Biochemist: The target is a redoxin domain-containing protein from Gammaproteobacteria: MGDWKMVIVYRGEHCPLCTNYLNEIEKYKNDFIKLGIDIIAVSADDRAQVHEHSKKLSITYPIAHGMKAGHMMRLGLYISMPRVKPDGMSETDHVFSEPALFIINSEGRVQIIDISNAPFARPDINSILSGIKFIRENNYPIRGTYNVRLNYE

The starting design is a 69-residue minibinder: DDEDIDLNFVDEDGDGFTVDNPNASLEAQLRAAATLIGLFFGKDPKNPKYRKKMKKYLKARREYLERLQ

This is the structural model for those sequences.
């Protein structure tokens, strides 16, 4: 089991691109294990939606559900209302987070963060793996820590 | 009884999450729960929601470890 974590926040079972990405991540699971990374996926779906989604997922890493808007807001995630599909039905029955990815180190600090407002341009998995390898081998520091308020005062 | 380790971390006001993938090992699911409690609520002992979630997590982890013996 790894001492670092990768948390994949995804839109829910209504998102085919999310399904593809979660399944693609599974193909790299052993590469993440070799780098000391545990993988977790999470969405705002309910239990029944995750159960139905599991029929299209071929993943062996943990999945969590029931994420609330308060959690999304604290993490700085983009939140969307469900859209009405071309057939007139809503794509889902709840607000949900747009995609995000968090690489969390053994100190509980975020090393790599990606936050998106749409499902179309997800982080390249090989790039994430290479980044983690570089960071761990070189003790590369956490970046992006300059306080923006201090910049504008 | 042996399938009753509770990985539902939603409290009575509806705040929380549930870990659910039977294709993942129970150990992996418990580790995921600890990770998400920290991420969603912060690792802050002064936060009542963090304390409550961690108490439930530790109970679930204890029950898991007892089954291994």

Where does it sit?

Structural biologist: Its first helix lies across a largely nonpolar patch that includes target Val7, Ile40, Val42, Pro62 and Leu75, with His71 and Arg74 to one side. A binder strand pairs with the backbone of target Ile63 and His65. Every shift in binding here, like every structure, comes from computation rather than measurement. Each step makes one substitution in the parent, the best design so far.

Biochemist: What does F40Q do in the binder's first helix?

Structural biologist: It is predicted to be harmful. Phe40 rests against target Val42, Met67, His71 and Leu75. Glutamine keeps only His71 of these and adds a backbone hydrogen bond to target Arg74, probably a poor trade for a nonpolar side chain.

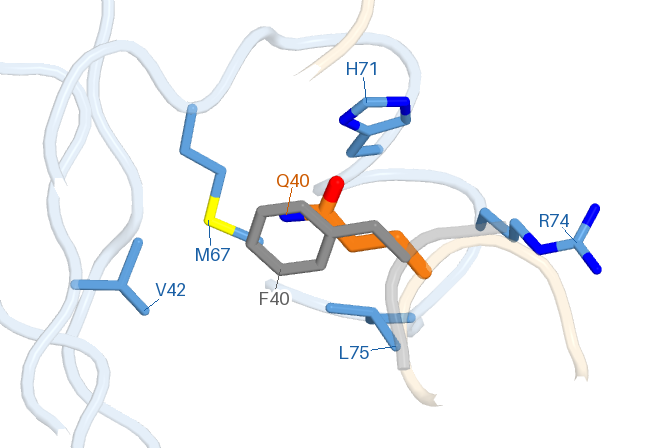
F40Q, with the old side chain gray, the new one orange, and target Val42, Met67, His71, Arg74 and Leu75 blue. The close-ups each come from a single predicted structure, whose polar contacts are dashed; a bond that most other predictions lack is treated as absent in the text.

Biochemist: And F17Y, in a binder loop?

Structural biologist: It comes out behind in the prediction. Either ring only grazes target Ala64, His65 and Gly66, so the contacts don't explain the cost of the hydroxyl.

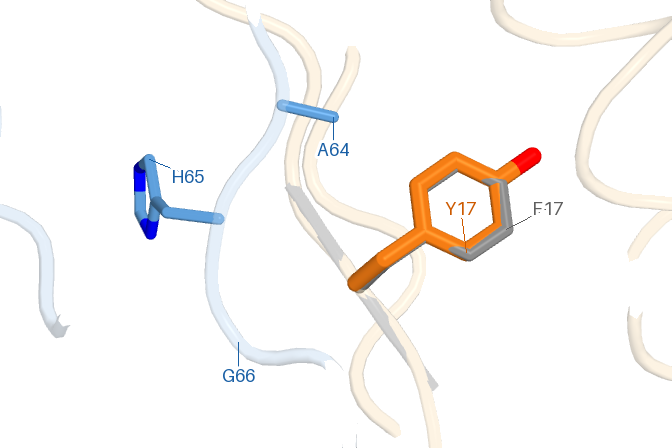
F17Y beside target Ala64, His65 and Gly66.

Biochemist: What about L39E, in the helix?

Structural biologist: That is expected to be a far weaker binder. Leu39 nestles among target Val7, Leu75 and Ile104, while the variant cannot be placed reliably. Burying a charge among those hydrocarbon side chains is probably costly.

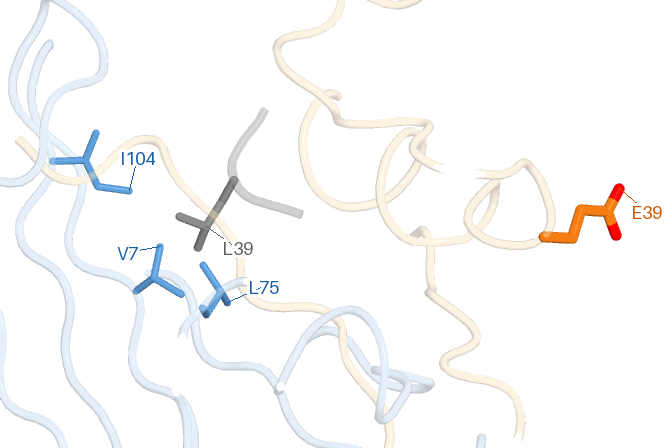
L39E laid onto the parent's pose, with target Val7, Leu75 and Ile104.

Biochemist: How does the loop substitution D15S fare?

Structural biologist: It is predicted to be harmless but no gain, so the parent stays. Asp15 hydrogen-bonds to target His71, whereas serine merely brushes target Lys68. That bond seems dispensable here.

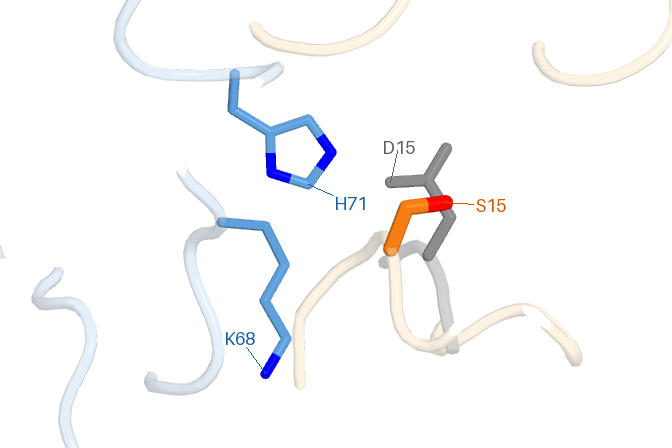
D15S near target Lys68 and His71.

Biochemist: Back in the helix, what about A32R?

Structural biologist: It is predicted to diminish binding sharply. Ala32 fits against target Ile40 and Pro62, and with arginine no dependable binding arrangement emerges. A space suited to a methyl group probably cannot take a long, charged side chain.

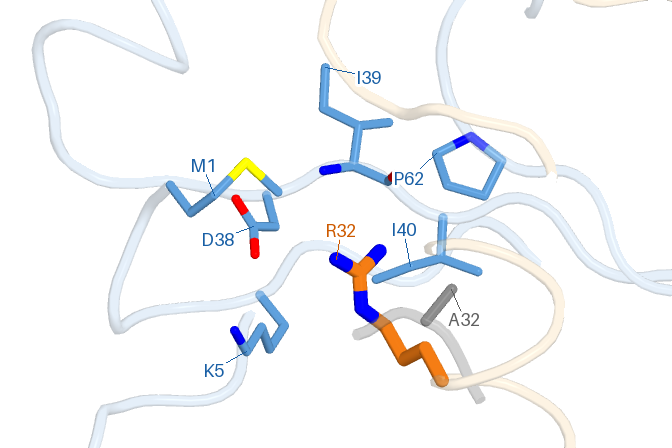
A32R overlaid on the parent's pose, near target Lys5, Asp38, Ile40 and Pro62.

Biochemist: What happens with F40L?

Structural biologist: It is predicted to boost binding, and this design becomes the parent. Leucine stays against target His71 and adds a backbone hydrogen bond to Arg74, giving up Val42, Met67 and Leu75. Glutamine makes those same contacts, so leucine's nonpolar character may separate the two. Its advantage over phenylalanine is not evident from the contacts.

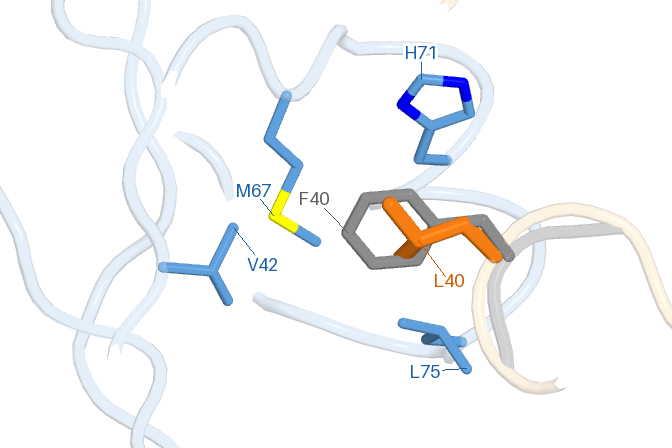
F40L with target Val42, Met67, His71 and Leu75.

Biochemist: And N21Q, in the loop after the binder's strand?

Structural biologist: That is inferior by the score. Asn21 hydrogen-bonds to the backbone of target Ile59 and Tyr61. Glutamine loses the Tyr61 bond while still touching target Pro62 and Ile63, suggesting that the shorter amide fits this backbone better.

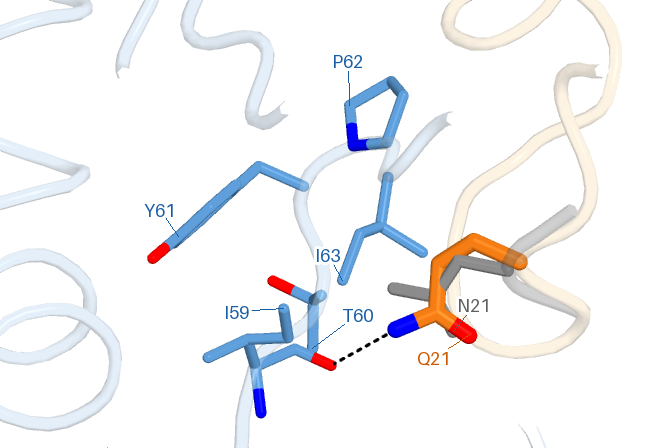
N21Q along target Ile59 through Ile63.

Biochemist: What does F17Y do in this parent?

Structural biologist: Here it comes out far behind in the prediction. Tyrosine skims target Gly66 as well as Ala64 and His65. Elsewhere, binder Leu36 loses target Val42 and binder Leu39 gains target Phe102, but none of this clearly accounts for so large a drop.

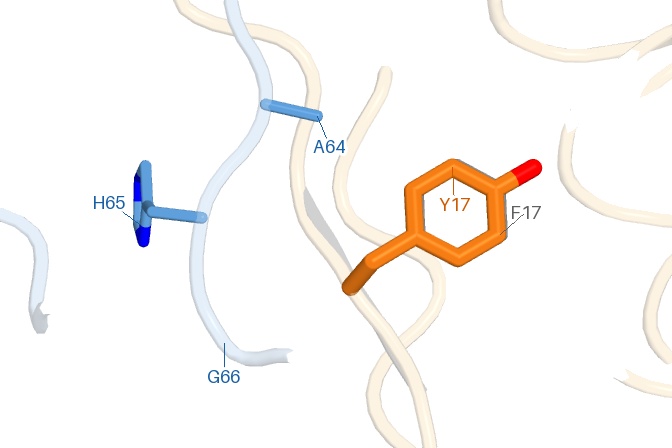
F17Y with target Ala64, His65 and Gly66.

Biochemist: How about Q29D, in the helix?

Structural biologist: It is about level by the score and is not kept. Gln29 leans on target Pro62, which the shorter aspartate hardly reaches, so that contact appears to contribute little.

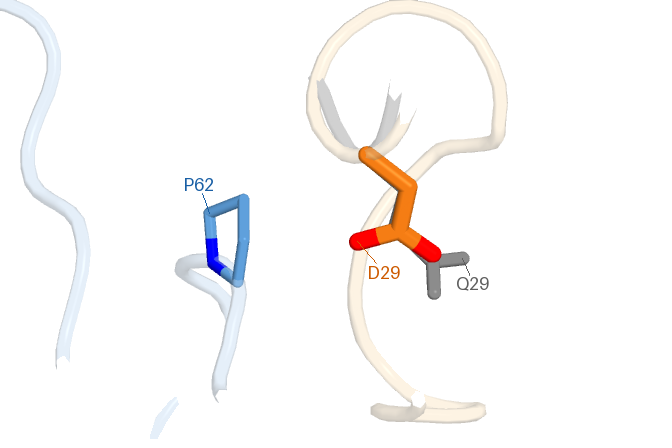
Q29D beside target Pro62.

Biochemist: And D15N, swapping the loop's acid for an amide?

Structural biologist: A weaker binder is expected. Asparagine loses the hydrogen bond to target His71, making only glancing contact with it and Lys68. Serine loses that bond without penalty in the earlier parent, so the bond alone is not a sufficient explanation.

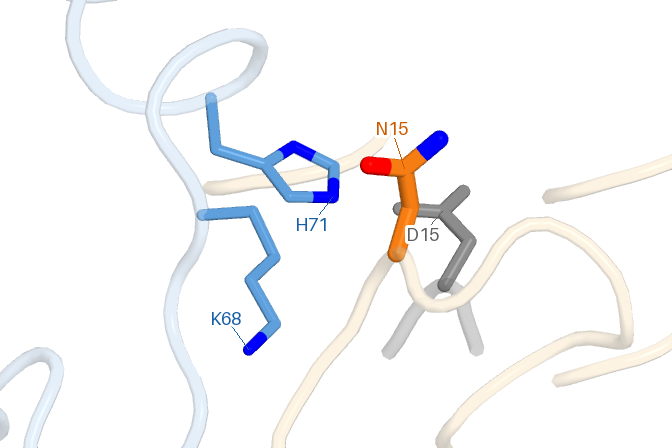
D15N near target Lys68 and His71.

Biochemist: What does A24M do, in the loop before the helix?

Structural biologist: It is predicted to be very harmful. Ala24 tucks against target Tyr61 and Pro62, and the variant's placement is uncertain. Methionine is also nonpolar, so size is the likely problem.

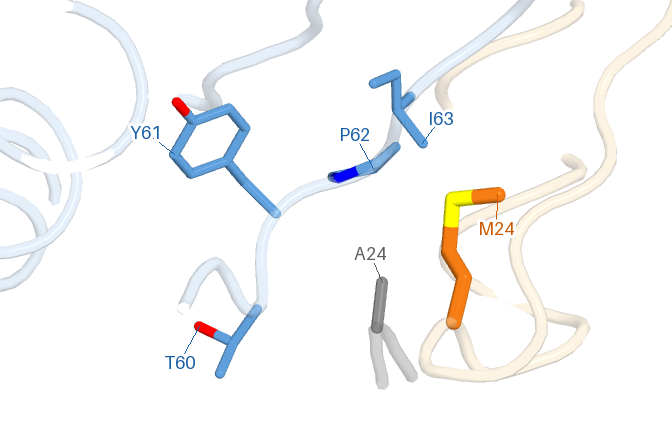
A24M with target Thr60, Tyr61, Pro62 and Ile63.

Biochemist: And next door, N23K?

Structural biologist: This step comes out ahead in the prediction, so the parent now carries Lys23 and Leu40. Asn23 scarcely meets target Ile59 and Thr60, whereas lysine settles against Thr60. Its longer side chain probably supplies useful packing, as no salt bridge appears.

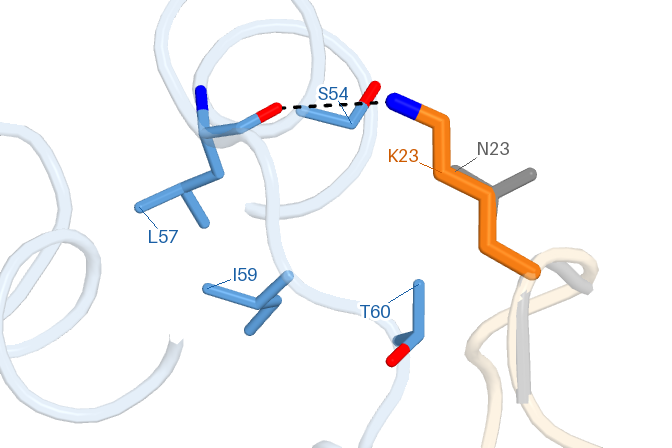
N23K near target Ser54, Leu57, Ile59 and Thr60.

Biochemist: What about L40T in the helix?

Structural biologist: It is predicted to diminish binding. Threonine makes a backbone hydrogen bond to target Arg74 but loses leucine's packing against His71. It may be too short and polar to cover that ring.

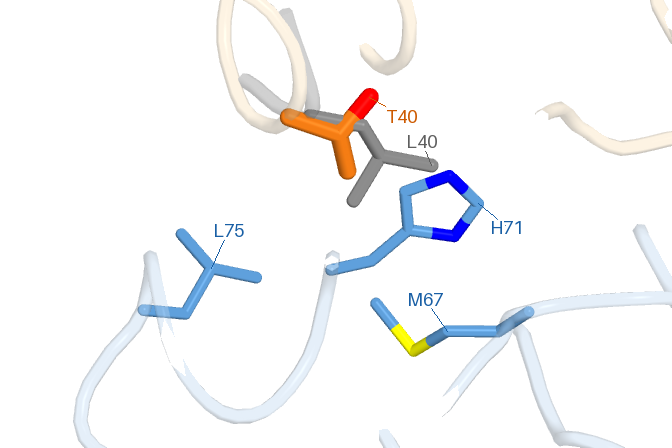
L40T with target Met67, His71 and Leu75.

Biochemist: And its neighbour, F41Q?

Structural biologist: That is far inferior by the score. Phe41 lies against target His71, while glutamine only brushes His71 and Arg74. Other contacts shift too, with binder Asp15 losing its hydrogen bond and binder Asp20 gaining one to target His65. Losing the aromatic packing is a plausible main cause.

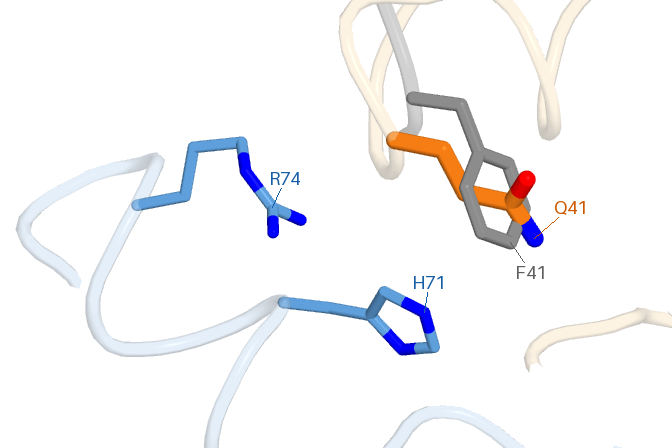
F41Q beside target His71 and Arg74.

Biochemist: How does L39F fare?

Structural biologist: It is predicted to be harmless, without displacing the parent. Phenylalanine keeps target Val7, Leu75 and Ile104 and also reaches Val9 and Phe102. The pocket seems to accept a larger nonpolar group without rewarding it.

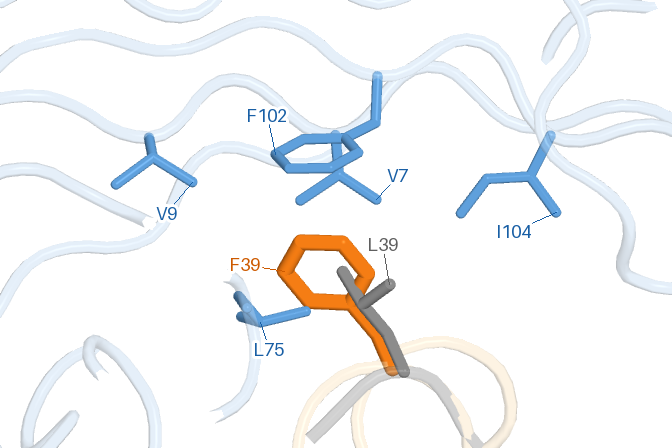
L39F among target Val7, Val9, Leu75, Phe102 and Ile104.

Biochemist: What if L40F restores the original residue?

Structural biologist: It comes out about even in the prediction, so leucine stays. The ring regains target Val42, Met67 and Leu75 alongside His71, and there is a backbone hydrogen bond to Arg74. Leucine's earlier advantage does not recur with binder Lys23 present, so it may depend on context or reflect uncertainty in the prediction.

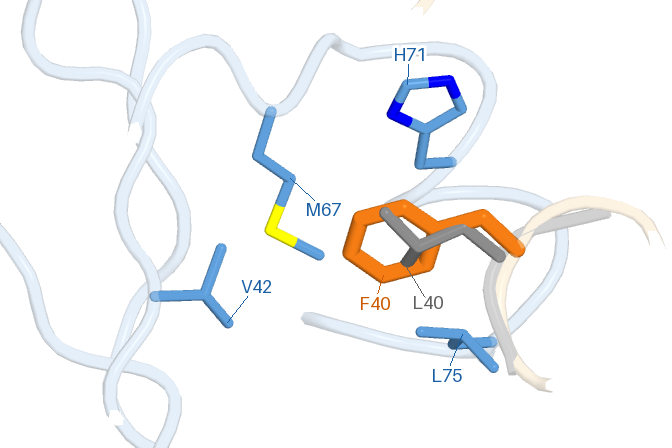
L40F with target Val42, Met67, His71 and Leu75.

Biochemist: And D20F, in the binder's strand?

Structural biologist: Predicted binding is essentially unchanged, and the parent stands. The salt bridge to target Arg47 disappears, but the backbone hydrogen bond with target Ile63 survives. Strand pairing may matter more here than the side chain.

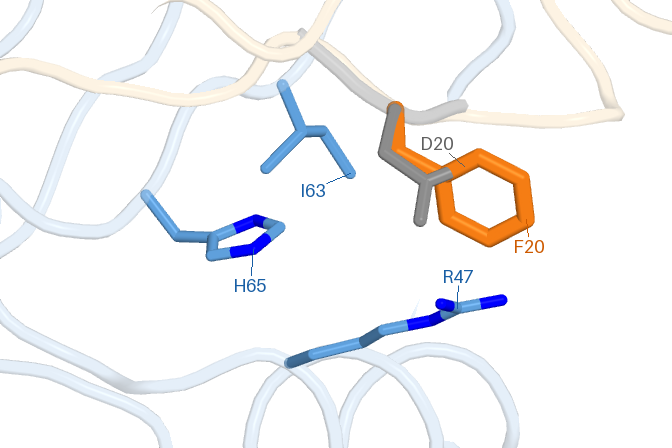
D20F near target Arg47, Ile63 and His65.

Biochemist: What does L40E do?

Structural biologist: It is expected to give a much weaker binder. Glutamate still touches target His71 and gains a salt bridge to Arg74, but binder Asp15, Gln29 and Leu36 lose their respective contacts with target His71, Pro62 and Val42. The bridge and some new packing elsewhere probably cannot repay the cost of stripping water from a charge beside a nonpolar patch.

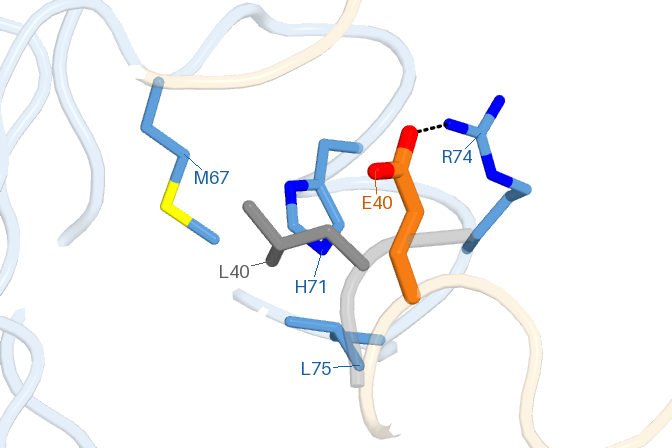
L40E with target Met67, His71, Arg74 and Leu75.

Biochemist: Which design is best overall?

Structural biologist: The one carrying N23K and F40L, which is far superior to the start by the score and has a confidently modelled interface: DDEDIDLNFVDEDGDGFTVDNPKASLEAQLRAAATLIGLLFGKDPKNPKYRKKMKKYLKARREYLERLQ

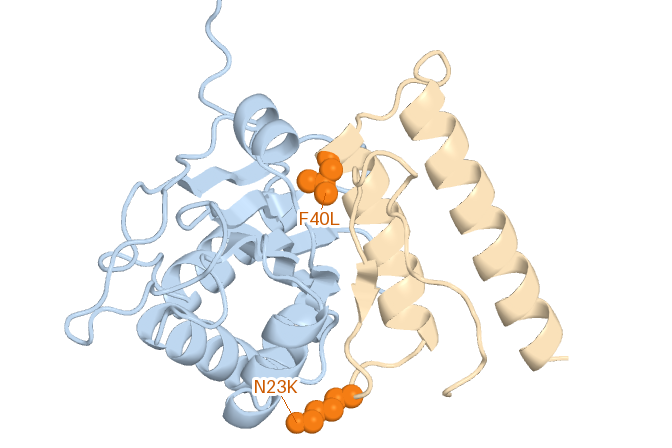
The final complex, with the target pale blue, the binder pale orange, and the N23K and F40L side chains as orange spheres.

Biochemist: So what does this target want from a binder?

Structural biologist: The predictions favor a nonpolar helix face. That means leucine or phenylalanine at binder position 39, facing target Val7, Leu75 and Ile104, and leucine or phenylalanine at binder position 40, which joins Phe41 against target His71. They favor small residues at binder positions 24 and 32, beside target Pro62. In the binder's loops they prefer Asn21 for hydrogen bonds to the target backbone, Lys23 against target Thr60, and phenylalanine over tyrosine at 17. The strand pairing with target Ile63 and His65 is retained, while binder positions 20 and 29 each tolerate the substitution tried, and 15 tolerates serine in the starting design.

They disfavor bulk at binder positions 24 and 32, glutamate at 39, polar or acidic residues at 40, glutamine at 21 or 41, and asparagine at 15. Extra contacts, even a new salt bridge, do not by themselves improve predicted binding.